Interviewer: The target is a BON domain-containing protein from Actinomycetes: MLDALPVTDIGKPYKLTLRADATRRAIAEALAPFNGVTVDAVIEDGTVVAIVTLMSEVDKTRVTATLSRYTVPFRLTFQGNS

The starting nanobody, numbered sequentially, is: QVQLQESGGGLVQPGGSLRLSCAASGDISNIYAMGWYRQAPGHQRELVAVKYINGVTKYTESVKGRFTISRDNARKMVYLQMNSLKPEDTAVYYCNARDGLYSGFGTEEYNYWGQGTQVTVSS

Computed backbone of the complex, before any changes:
């Protein structure tokens, strides 16, 4: 049938993948004013968790405040002490 | 920093019930999930139950229908109600909290753990 659709009946993994992408885009839009912020999303234990990467701790408080409007779980990570 | 303190473990007969409590203190503003793990001697620590801030819960298969995780955000508490206990549930139970802040600074181990509470199910 369709190899591009791993679950044809809109099963749970397929719906979560769509939700993860939608979450990533919504969070990226909300954080667009911040320089150097990137957003990804992963599936963890059956739910979407946003992964927000900052260039600097300077932005931490403002980003956290912005994200507090959402009920989606998120992690903040920091680019590079490597 | 987050500190976790478990209580409610003990000795119980098969078929009995226990309620574990975990009190969180410190800055929990970035904790996105809290849960319970257990470890029996000679075994790896395994997930028992986890509850995410969006309400999603997950249980390991062997406890579904018998255990219930709940959370009281105002009191910074998470609970595990354990019913119909079996000898196979004997383990040290650990409270766990996953912190989303600073998780990228060198490790994914900004997971906080309590010191554990013993649950023994035996005649």
């Amino acid at each position: 049938m369709l190899d591009a659709l791993p679950v044809t009946d809109i099963g749970k993994p397929y719906k979560l993948t769509l939700r993860a992408d939608a979450t990533r885009r919504a969070i990226a839009e909300a954080l667009a004013p911040f320089n150097g912020v990137t957003v990804d999303a992963v599936i963890e234990d059956g739910t979407v968790v946003a992964i927000v990467t900052l260039m600097s701790e300077v932005d931490k408080t403002r980003v956290t405040a912005t994200l507090s409007r959402y009920t989606v779980p998120f992690r903040l990570t920091f680019q590079g002490n490597s | 920093q987050v500190q976790l303190q478990e209580s409610g473990g003990g000795l119980v007969q098969p078929g009995g019930s226990l309620r574990l409590s975990c009190a969180a203190s410190g800055d929990i503003s970035n904790i996105y999930a809290m849960g319970w793990y257990r470890q029996a001697p000679g075994h790896q620590r395994e997930l028992v139950a986890v509850k995410y801030i969006n309400g999603v819960t997950k249980y390991t298969e062997s406890v579904k229908g018998r255990f219930t995780i709940s959370r009281d955000n105002a009191r910074k508490m998470v609970y595990l109600q354990m019913n119909s206990l079996k000898p196979e549930d004997t383990a040290v139970y650990y409270c766990n909290a996953r912190d989303g802040l600073y998780s990228g600074f060198g490790t994914e181990e900004y997971n906080y753990w309590g010191q554990g509470t013993q649950v023994t199910v035996s005649s």

All structures and changes in binding here are computed predictions, not measurements.

The first trial is L101P, in the binder's CDR3. What happens?

Designer: It scores below the starting design. Leu101 rests against the target's Lys60 and Leu76, whereas the proline variant has no reliable pose. Proline may both lose that reach and constrain the backbone unfavorably.

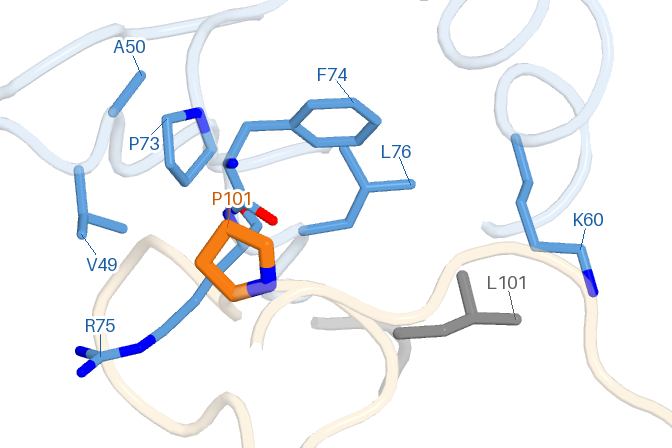
L101P overlaid on the earlier pose near target Lys60 and Leu76, with the old side chain gray, the new one orange and target residues blue. Each close-up shows one of several predicted models, with close polar atoms joined by dashes; the text follows the consensus of the predictions, so the two can differ.

Interviewer: What about Y32N, in CDR1?

Designer: Predicted affinity falls. Tyr32 hydrogen-bonds to the target's Glu44 and Arg75 and also contacts Val49 and Pro73. The variant cannot be placed with confidence; asparagine is probably too short to span those residues.

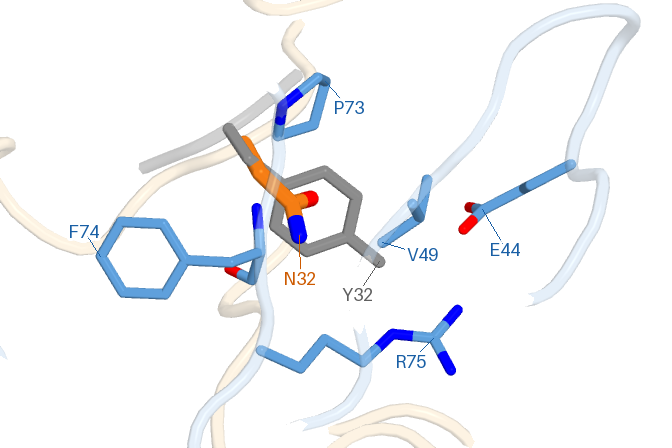
Y32N overlaid on the earlier pose, near target Glu44, Val49, Pro73 and Arg75.

Interviewer: And N30L in CDR1 with E109P in CDR3?

Designer: The pair is predicted to bind better and becomes the best design so far. Asn30 only grazed the target's Thr64, while Leu30 makes a hydrophobic contact with Phe74. Glu109 had no lasting partner, while Pro109 lies against the target's Arg75, which also gains a hydrogen bond from the backbone of binder Thr107. Either substitution could contribute.

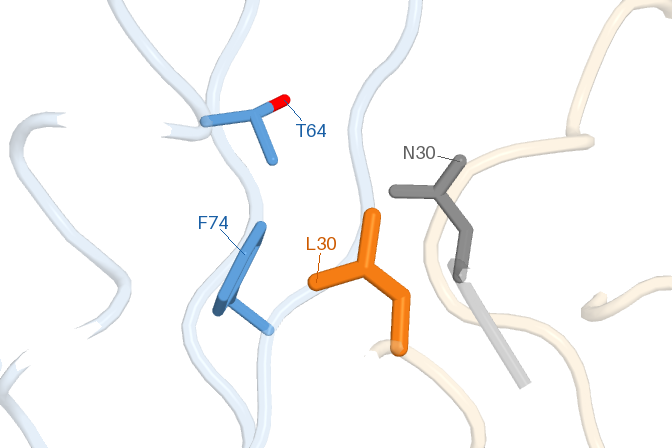
N30L with target Thr64 and Phe74.

Interviewer: How do I53K and K58N fare, both in CDR2?

Designer: They score below the best design so far. Ile53 contacted the target's Pro73, and Lys58 lay against Asp45. No dependable pose emerges. Losing a hydrophobic contact or a positive charge beside an acid could each be responsible.

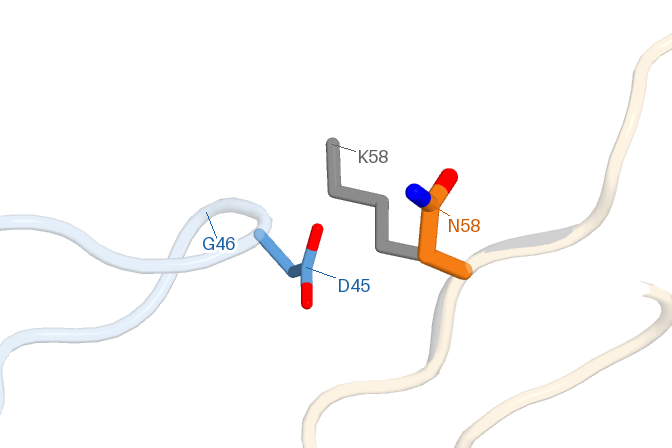
K58N overlaid on the earlier pose, beside target Asp45 and Gly46.

Interviewer: What does L101F do?

Designer: Predicted affinity is about unchanged, so leucine stays. Phenylalanine keeps the contact with the target's Lys60 and trades Leu76 for Phe78, suggesting that either large hydrophobic side chain can serve.

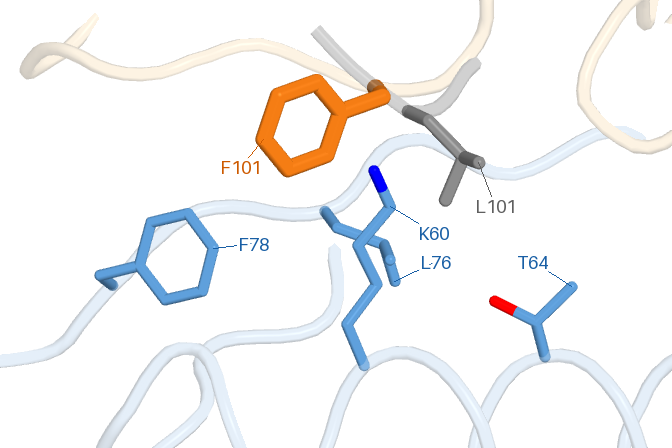
L101F among target Lys60, Thr64, Leu76 and Phe78.

Interviewer: Next, N54Y with K58A?

Designer: This variant is predicted to bind worse. Asn54 lightly touched the target's Thr47, Thr71 and Pro73, and Lys58 met Asp45. The new pose is uncertain. Tyrosine may crowd the site, or the lysine may again be missed.

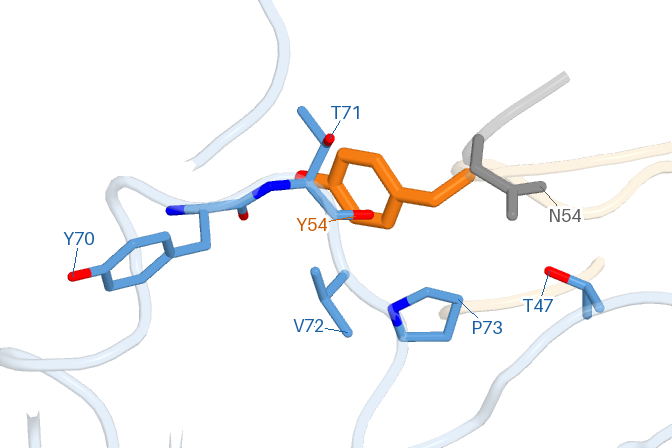
N54Y overlaid on the earlier pose, near target Thr47, Thr71 and Pro73.

Interviewer: And P109E, restoring the original residue?

Designer: Predicted affinity drops sharply. Pro109 sat against the target's Arg75, and with glutamate no convincing pose remains. This isolates proline as important alongside Leu30, perhaps because its rigid ring shapes CDR3.

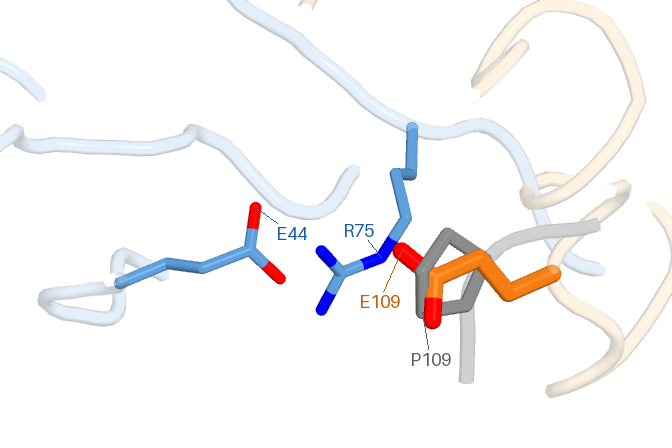
P109E overlaid on the earlier pose, near target Glu44 and Arg75.

Interviewer: What comes of Y102A, in CDR3?

Designer: It scores above the best design so far and replaces it. Tyr102 had no persistent target contact, and Ala102 merely brushes the target's Leu76. That hardly explains the gain, though shedding an unused ring may help the loop settle.

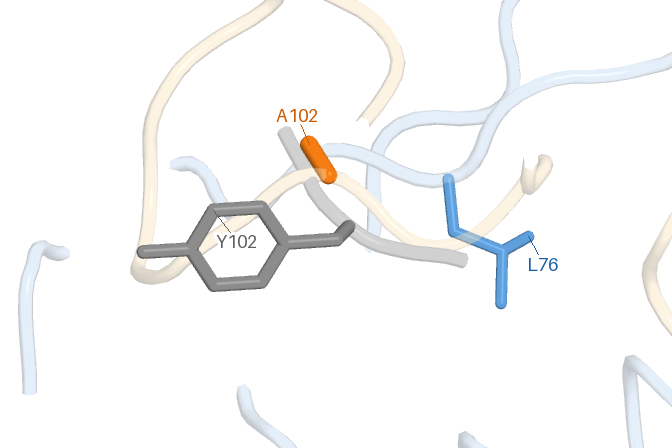
Y102A beside target Leu76.

Interviewer: How about V56I, in CDR2?

Designer: It is inferior by the score. Both valine and isoleucine contact the target's Thr47, so the contacts offer no explanation. The extra carbon may simply fit less comfortably.

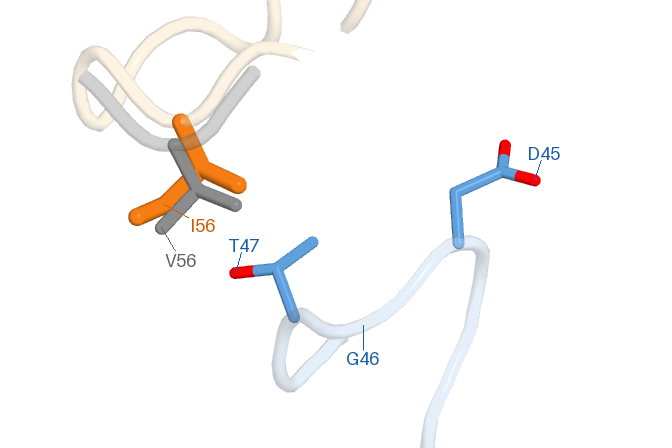
V56I near target Asp45, Gly46 and Thr47.

Interviewer: Now G106A and P109Y together, in CDR3?

Designer: They score far below the best design so far. Gly106 skimmed the target's Thr77, but alanine has no stable contact. Tyr109 keeps Arg75 and also reaches Glu44. Meanwhile, binder Tyr32 loses its hydrogen bond to Arg75, and binder Val50 and Tyr52 lose packing against Asp45 and Glu44, respectively. The added ring may disturb its neighbors, though alanine could share the blame.

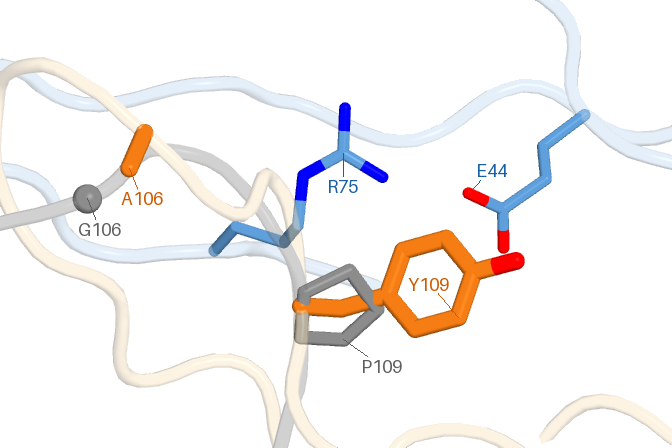
P109Y and G106A, with target Glu44 and Arg75.

Interviewer: What happens with Y52F, in CDR2?

Designer: Predicted affinity rises, and the substitution is kept. Tyr52 hydrogen-bonded to the target's Glu44 and Asp45. Phenylalanine gives up those bonds but retains the ring's contacts with Glu44, Asp45, Thr47 and Pro73. Perhaps the bonds did not repay the cost of stripping water from the hydroxyl.

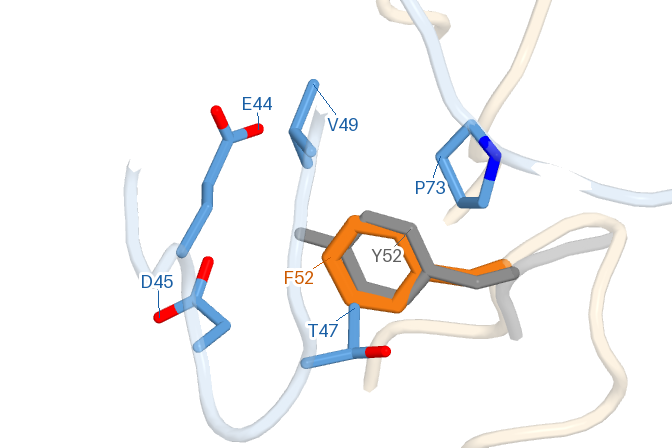
Y52F among target Glu44, Asp45, Thr47 and Pro73.

Interviewer: And F105D with N111K, in CDR3?

Designer: The pair is superior by the score and is carried forward. Phe105 only grazed the target's Thr77, and Asp105 grazes Thr77 and Ile51. Neither residue at 111 holds a contact. However, binder Ala102 now meets the target's Arg75, and the Gly106 backbone hydrogen-bonds to it. The benefit may come indirectly through loop shape, from either substitution or both.

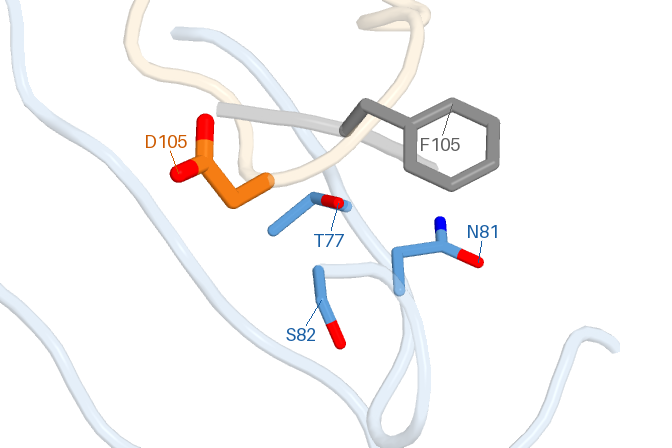
F105D near target Thr77, Asn81 and Ser82.

Interviewer: What about G100P and T107L, also in CDR3?

Designer: Predicted affinity decreases. Pro100 preserves glycine's backbone hydrogen bond with the target's Leu76 and adds contact with Phe74, but binder Leu30 loses Phe74. Leu107 only brushes Arg75, without threonine's backbone hydrogen bond. Either loss might outweigh the new contact.

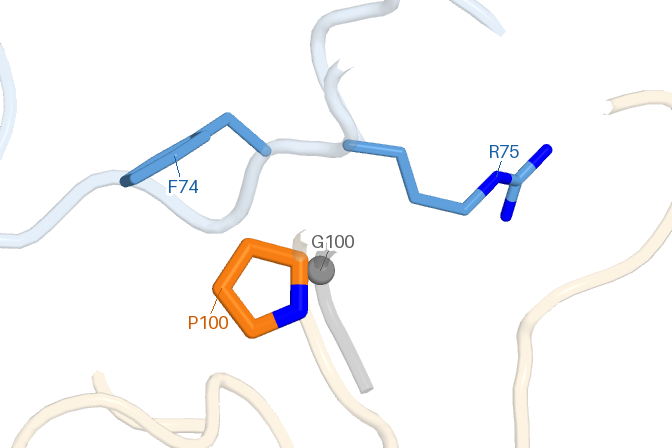
G100P beside target Phe74 and Arg75.

Interviewer: How does Y32L with F52Y turn out?

Designer: It is predicted to bind far worse, with no trustworthy pose. Both rings had contacted the target's Glu44 and Pro73, and leucine cannot make Tyr32's hydrogen bonds to Glu44 and Arg75. Earlier designs tolerated Tyr52, so Leu32 is the likelier cause, although it is not isolated.

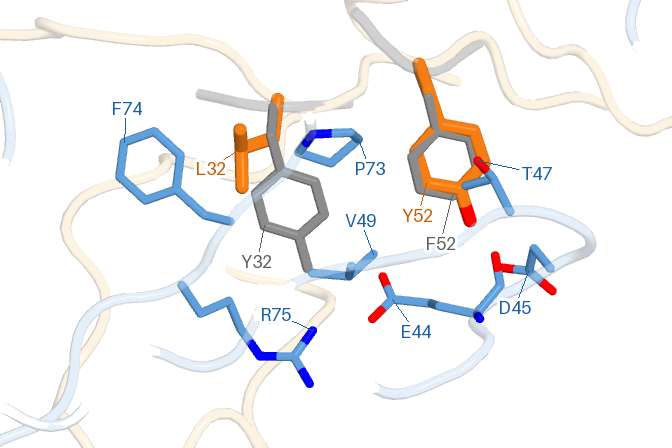
Y32L and F52Y overlaid on the earlier pose, near target Glu44, Asp45, Pro73 and Arg75.

Interviewer: And L101H with P109K?

Designer: Predicted affinity falls steeply. Leu101, by now resting on the target's Phe78, gives way to a histidine against Lys60. Lys109 forms a salt bridge with the target's Glu44 but brings positive charge close to Arg75. The binder's backbone loses hydrogen bonds from Gly104 to Thr77 and from Gly106 and Thr107 to Arg75. One salt bridge apparently cannot offset all that.

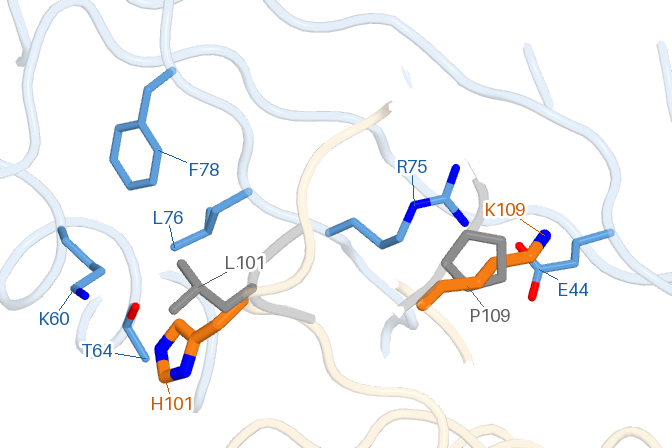
P109K and L101H, with target Glu44, Lys60, Arg75 and Phe78.

Interviewer: What does L101Q do?

Designer: It scores far below the best design so far. Glutamine gives up the target's Phe78 and just skims Thr77, and the pose shifts. Binder Leu47, Phe52 and Asn54 gain contacts, but Leu30 loses the target's Phe74, and Tyr32 loses Val49 and Pro73. A hydrophobic residue at 101 seems to help anchor the binder.

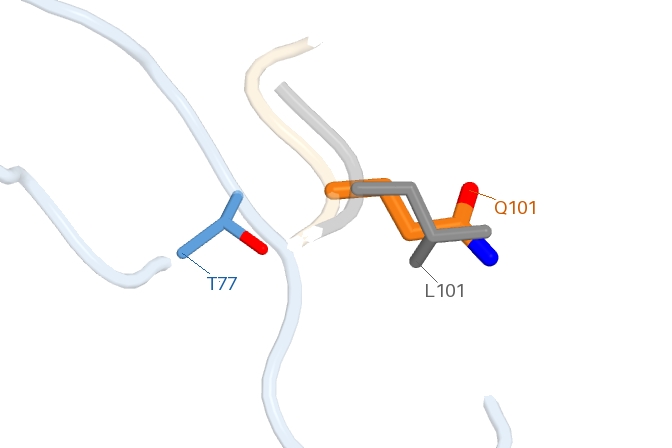
L101Q near target Thr77, with the old binder overlaid on the new pose.

Interviewer: Which design is best overall?

Designer: The one carrying N30L, Y52F, Y102A, F105D, E109P and N111K. It has a confidently modelled interface and is predicted to bind far better than the start: QVQLQESGGGLVQPGGSLRLSCAASGDISLIYAMGWYRQAPGHQRELVAVKFINGVTKYTESVKGRFTISRDNARKMVYLQMNSLKPEDTAVYYCNARDGLASGDGTEPYKYWGQGTQVTVSS

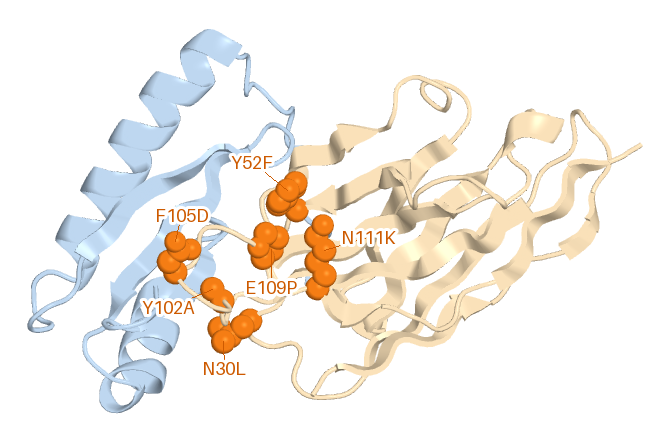
The final complex, with the target pale blue, the binder pale orange and the substituted side chains as orange spheres.

Interviewer: What does this target want from a binder?

Designer: The predictions favor a CDR3 whose backbone hydrogen-bonds to the target's strand from Arg75 to Thr77, through Gly100, Ala102, Gly104, Gly106 and Thr107. They favor proline at 109 against Arg75, a small residue at 102, and hydrophobic side chains at 30 and 101, facing the target's Phe74 and Phe78.

Around the target's Glu44 and Asp45, the preferred binder has Tyr32 linking Glu44 to Arg75, phenylalanine at 52, and Arg98 and Lys58 forming salt bridges. Ile53, Asn54 and Val56 cover the neighboring Pro73 and Thr47. The predictions argue against losing the tyrosine at 32, enlarging Val56, putting proline or a polar residue at 101, or replacing Pro109, and against gaining one contact at the expense of the backbone hydrogen bonds.